User: The target is a bacterial hemerythrin domain-containing protein. Where does this 68-residue minibinder sit on it?

Target sequence: MNAIELLTSDHEKVAKIFEKLGSTTERSAKTREELFTKLKQELDTHTHLEETIFYPALKENKLTHDMVLEAYEEHHVAKFLLNELEDMEKNREEWKAKLTVLQEAIEHHVEEEEGDLFVKTRKVLDKATLDSLGEQMQDEKLRYTAALPKQPVLS

Starting binder: SRSSSRERELQLEIAEQALELAQRELEELERYIAERGGVDPRAQRLREALQRQVAYIERMIERIRRRQ

Reply: It lies on a helical surface where a hydrophobic patch, including target V77, F80, A97 and V101, is flanked by acidic residues such as D66, E70, E73, E93, E94 and E104. Both binder helices contribute. All structures and effects on binding discussed here come from a computer model's assessment of the interface, not from measurements. Each trial is compared with the reference, the best design up to that point.

User: What does R2K+R45K do to the starting binder?

Reply: It scores about level with the start, which remains the reference. Binder position 2, in a loop, makes no lasting target contact either way. On helix 2, K45 still rests against target H65 but trades the arginine's hydrogen bond to it for a salt bridge with D66, plausibly an even exchange.

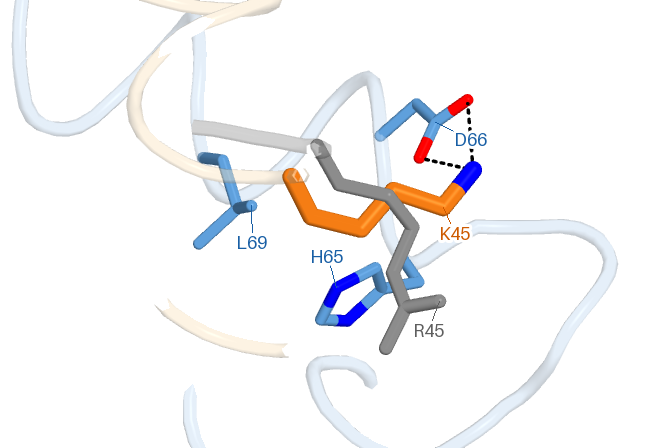
R45K beside target H65, D66 and L69, with the old side chain gray, the new one orange and target residues blue. These views use one predicted model apiece and draw its polar contacts as dashes; the discussion ignores those that don't recur across predictions.

User: What about E25N?

Reply: This replacement is predicted to destabilize the complex. Binder E25, on helix 1, hydrogen-bonds to target H76 while sitting near the like-charged E73. Asparagine keeps the bond and removes the repulsion, so these contacts do not explain the decline.

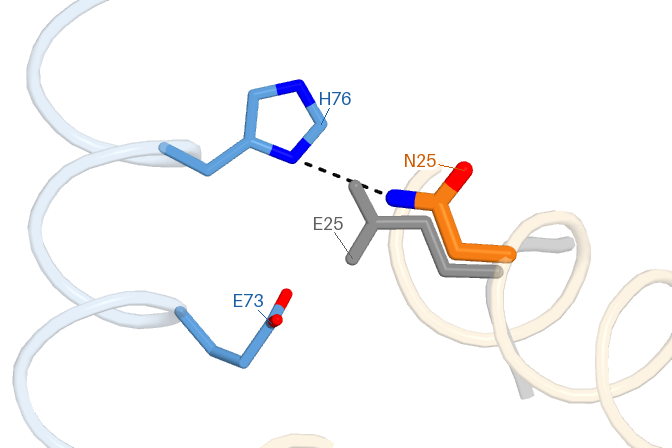
E25N with target E73 and H76.

User: How does L10K+L21F fare?

Reply: It scores far below the reference. On helix 1, K10 gains a salt bridge with target E94 but gives up the leucine's contact with A97, while F21 touches H76, V77 and F80 just as L21 does. The salt bridge from binder R42 to target E60 also disappears. Lost hydrophobic packing or a bulky ring could be responsible, but the trial cannot separate them.

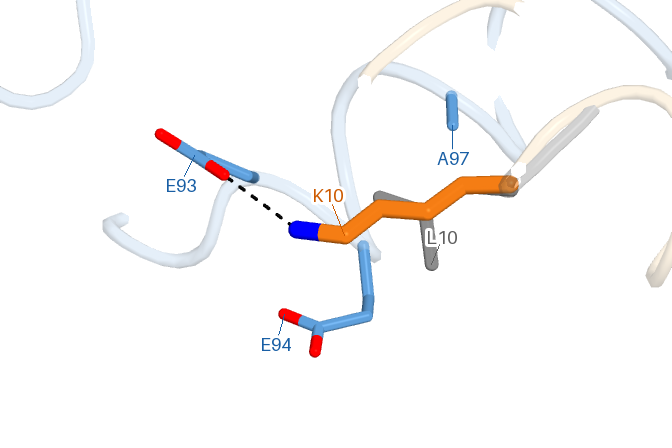
L10K with target E93, E94 and A97.

User: And E25R?

Reply: E25R is predicted to stabilize the complex, and this design becomes the reference. Arginine turns the repulsion with target E73 into a salt bridge and lies against H76 instead of hydrogen-bonding to it. Since neutral asparagine does worse than glutamate, the benefit probably comes from a long, positive side chain reaching E73, beyond merely removing the acid.

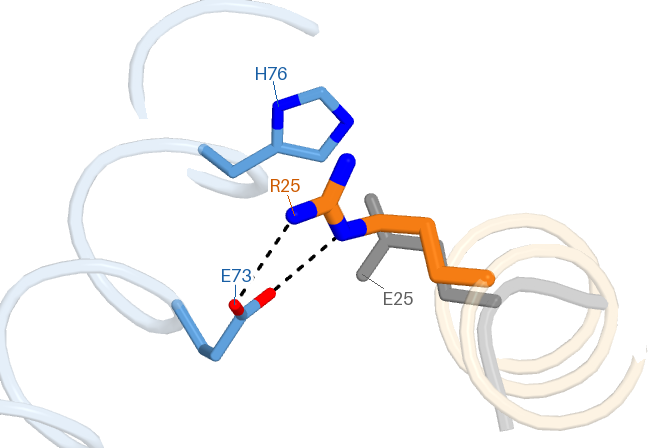
E25R with target E73 and H76.

User: What happens with R63V?

Reply: It is predicted to destabilize the complex greatly. Binder R63, on helix 2, forms a salt bridge with target E104, whereas the short, uncharged valine has no consistent partner. Losing that ion pair is the likely cause, and valine also suits helices less well.

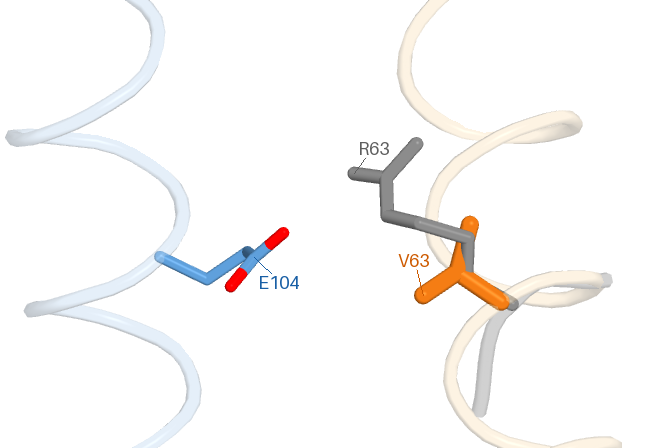
R63V with target E104.

User: What does R42E do?

Reply: It scores above the reference and is carried forward alongside E25R. By this stage R42, on binder helix 2, only grazes target E60, while the glutamate hydrogen-bonds to H65. A defined bond seems to be worth more than a marginal contact, even if it brings negative charge to an acidic site.

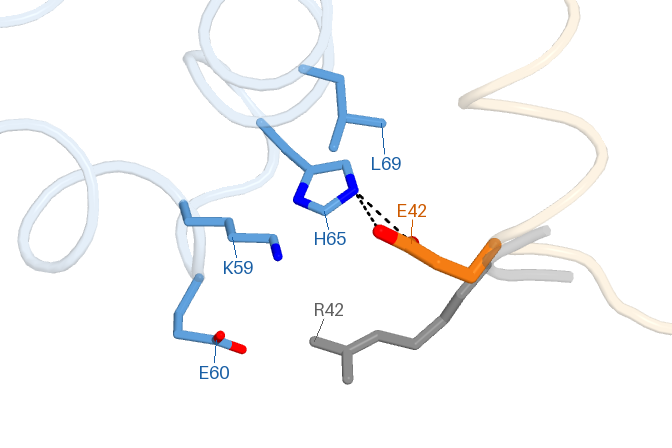
R42E with target K59, E60, H65 and L69.

User: And E42D at the same position?

Reply: That scores below the reference, so E42 stays. Aspartate has the same charge but is one methylene shorter, and it loses the bond to target H65, although binder R45 picks one up. This suggests that reach matters at position 42 and charge alone is not enough.

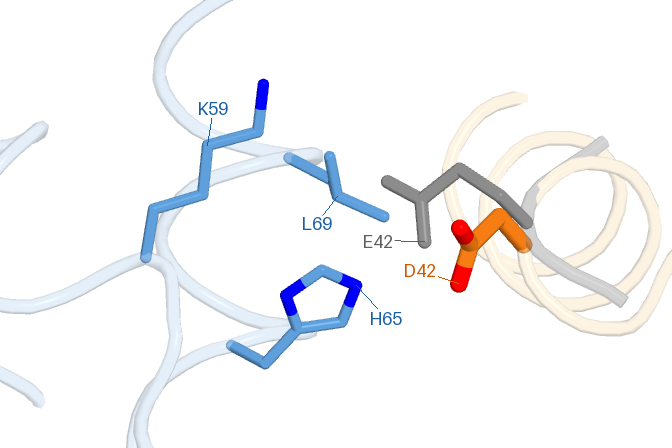
E42D with target K59, H65 and L69.

User: How about A22M?

Reply: Predicted stability is essentially unchanged, and the replacement is not kept. A22 on binder helix 1 has no regular target contact, while methionine extends to E73 and V77. The extra packing brings no evident benefit, and the contacts do not show why.

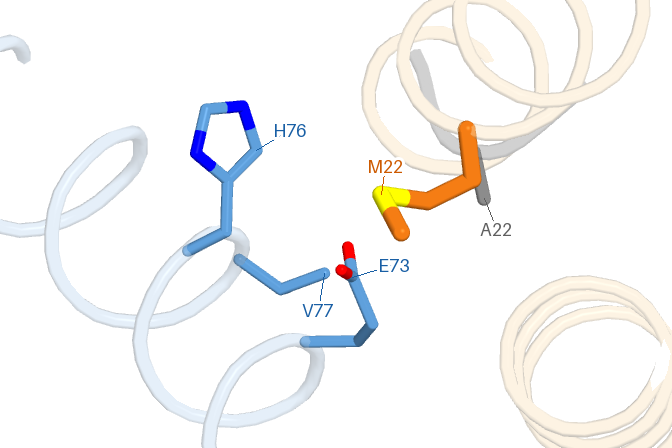
A22M with target E73, H76 and V77.

User: What comes of Y56F?

Reply: It scores on a par with the reference, which keeps its tyrosine. Y56, on binder helix 2, hydrogen-bonds to the backbone of target E104 and leans on H108. Phenylalanine lacks the hydroxyl for that bond but retains H108 and adds A105, so the hydroxyl appears dispensable.

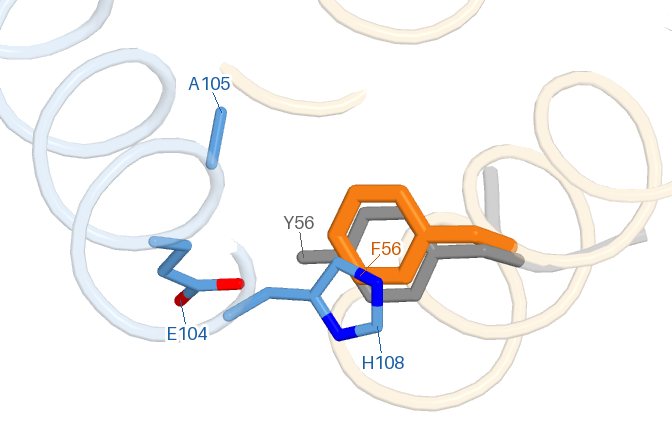
Y56F with target E104, A105 and H108.

User: What about I14A+L50I?

Reply: The pair is predicted to stabilize the complex and joins the reference. On helix 1, A14 keeps the isoleucine's contacts with target K98 and V101 but loses A97. Binder A15 now meets V101, and binder Q17 touches F80 and hydrogen-bonds to K98, while binder L10 and R25 lose A97 and H76, respectively. On helix 2, position 50 contacts target E73 before and after. The smaller alanine may let its neighbours settle closer, but neither replacement is tested alone.

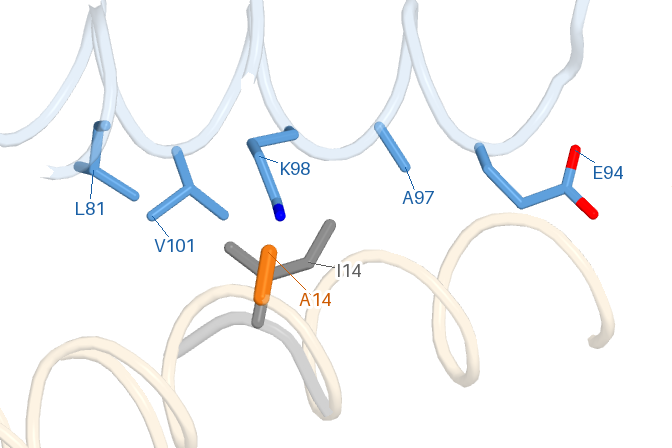
I14A with target L81, E94, A97, K98 and V101.

User: How does E13R+Y56F compare?

Reply: It scores about the same, leaving the reference as it is. Position 13 on binder helix 1 has no stable target partner with either charge, and F56 again swaps the backbone bond to target E104 for contact with A105. Positive charge without an acid to pair with seems to add little.

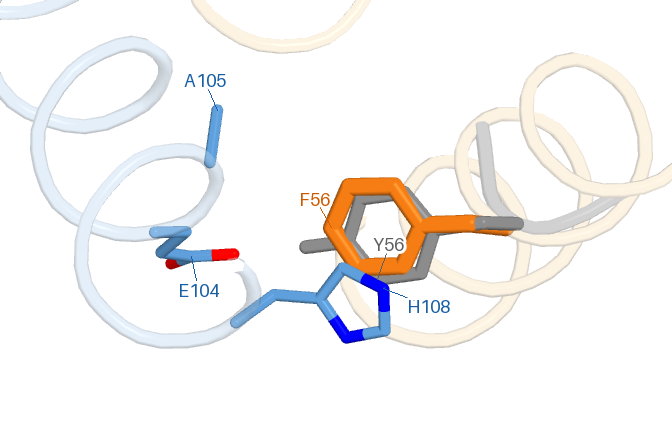
Y56F near target E104, A105 and H108.

User: What does Q17Y+A49N do?

Reply: It is predicted to destabilize the complex substantially. Binder Y17 stays against target F80 but lacks the glutamine's hydrogen bond to K98. On helix 2, A49 nestles against target L69 and E70, whereas the larger, polar asparagine touches E73 instead. Binder L21, R25 and Q53 also lose packing with target V77, E73 and E74, respectively. That pattern suggests a shifted binder, though either replacement could be the cause.

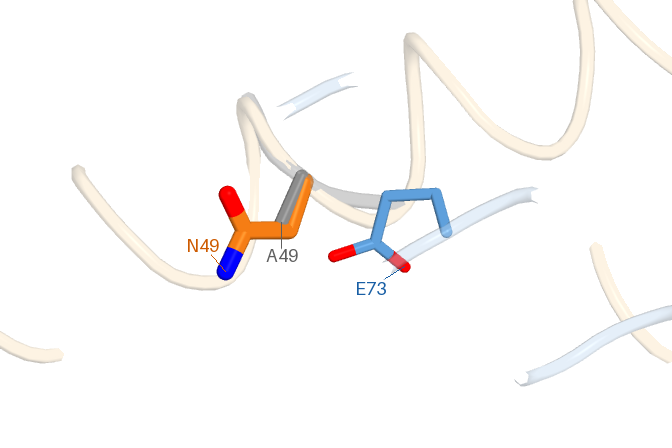
A49N with target E73, the old binder superimposed on the new pose.

User: And Y56F alone on the current reference?

Reply: It is again predicted to be neutral, and Y56 stays. The ring keeps target H108 and gains A105, which may make up for the missing bond to the E104 backbone.

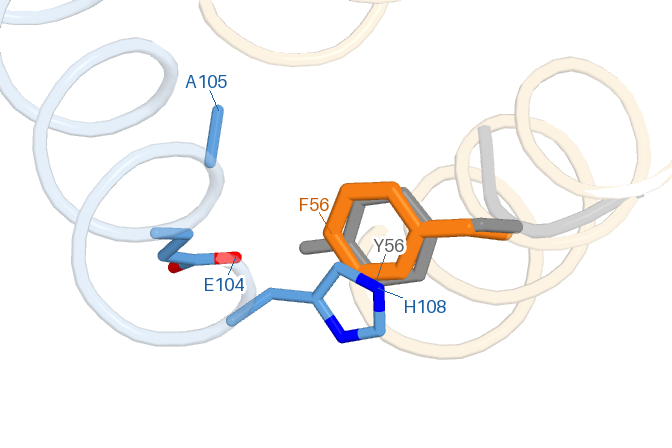
Y56F beside target E104, A105 and H108.

User: What happens with Q53V?

Reply: It scores close to the reference and is not adopted. Q53, on binder helix 2, spans target E73, E74 and V77, while the shorter valine reaches only E73. Binder I57 takes up contact with V77, possibly compensating.

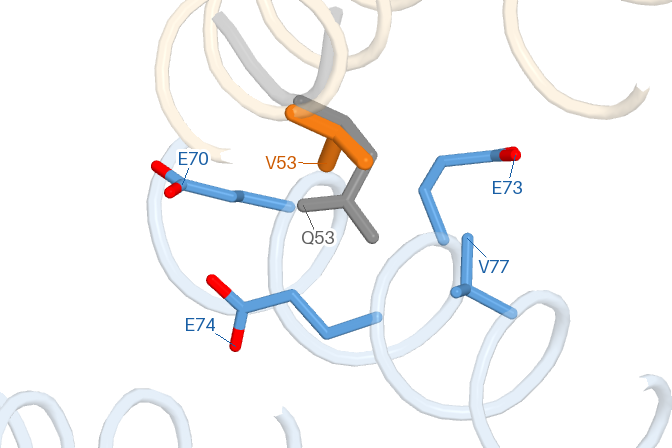
Q53V with target E70, E73, E74 and V77.

User: How about A22M+Y56F?

Reply: Together they leave predicted stability about where it is, so the reference stands. M22 reaches target E73 and V77, and F56 sits against A105 and H108 without the tyrosine's hydrogen bond. Binder L21 loses V77, so the methionine may simply redistribute the packing.

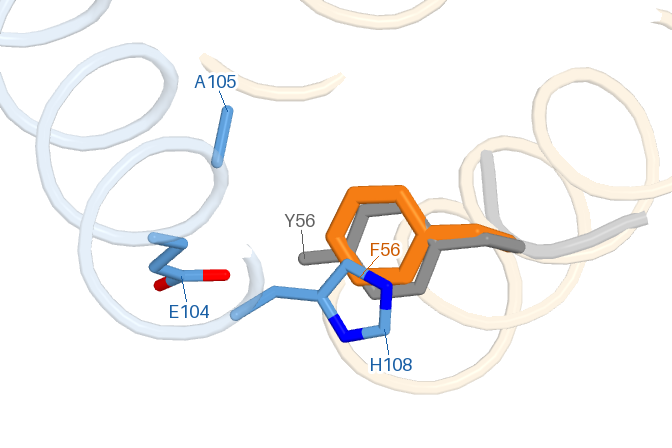
Y56F alongside target E104, A105 and H108.

User: What does R45S do?

Reply: It scores roughly even with the reference, and R45 is retained. The arginine's salt bridge with target D66 is lost, as serine only brushes H65, D66 and L69, and binder A15 loses target V101. This bridge apparently contributes little.

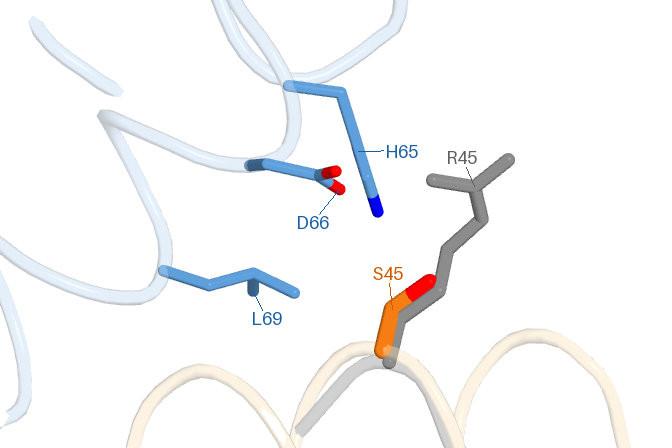
R45S with target H65, D66 and L69.

User: And E20H?

Reply: It is predicted neither to stabilize nor to destabilize the complex appreciably, and is not kept. Neither glutamate nor histidine at this helix 1 position engages the target steadily, which probably explains the indifference.

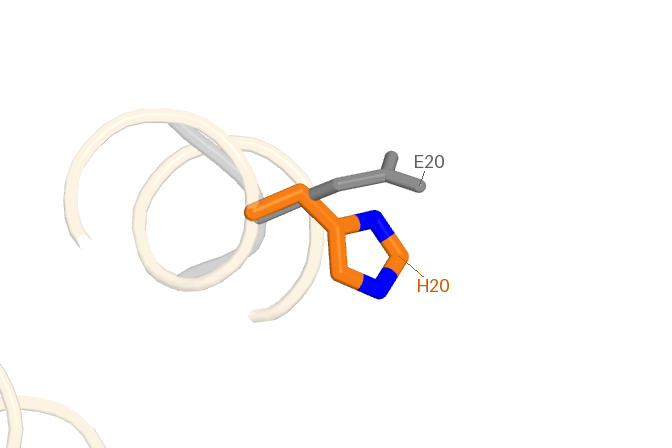
E20H, with no target residue near enough to be drawn.

User: How does L21Q+Q53V fare?

Reply: It scores about level, so the reference is unchanged. Binder L21 covers target H76, V77 and F80, while glutamine keeps only F80. V53 retains only E73, and binder I57 again meets V77. That may cushion the change, but the contacts do not fully explain why so much packing can be spared.

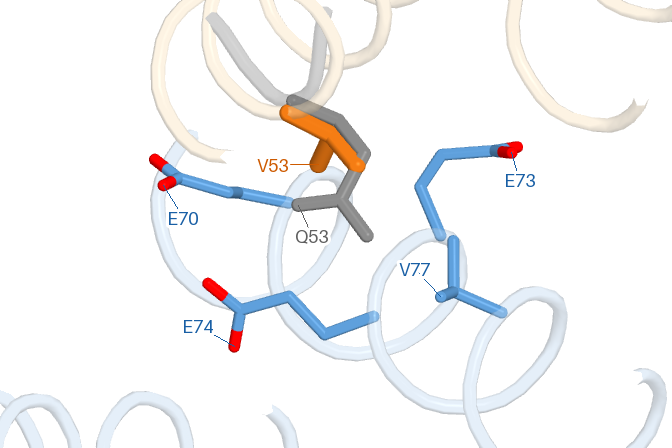
Q53V near target E70, E73, E74 and V77.

User: Which design is best overall?

Reply: The one carrying I14A+E25R+R42E+L50I. It scores far above the start, and its interface is predicted with confidence.

Final binder: SRSSSRERELQLEAAEQALELAQRRLEELERYIAERGGVDPEAQRLREAIQRQVAYIERMIERIRRRQ

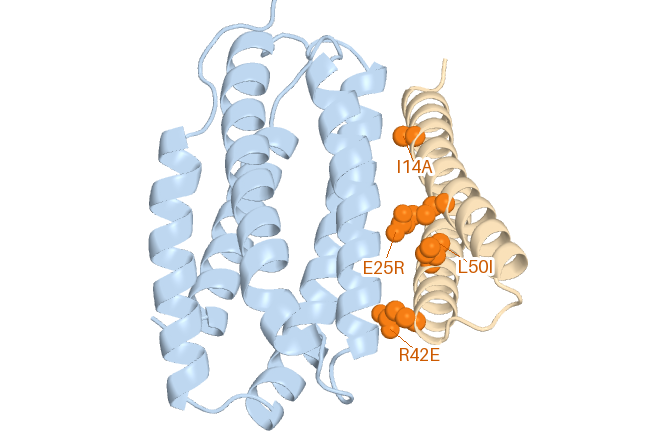
The whole final complex, with the target pale blue, the binder pale orange and side chains that differ from the start as orange spheres.

User: What does this target want from a binder?

Reply: The predictions favor long, positive side chains that reach particular acids: binder R25 for target E73, and R63 for E104. They also favor glutamate at binder position 42, long enough to hydrogen-bond to target H65. Binder R6, R52 and R67 form further salt bridges, though no trial tests them.

Across the middle of the site, the favored design pairs a small A14, against target K98 and V101, with a branched I50 against E73. It keeps leucines at binder positions 10 and 21, a hydrogen-bonding Q17 and a small A49, although the evidence for all of these comes from paired replacements. Either tyrosine or phenylalanine serves at position 56 against target H108, and binder positions 2, 13, 20, 22, 45 and 53 tolerate the replacements tried, as 21 does glutamine alongside Q53V.

The predictions argue against asparagine at 25, aspartate at 42 and especially valine at 63 or the pairs L10K+L21F and Q17Y+A49N.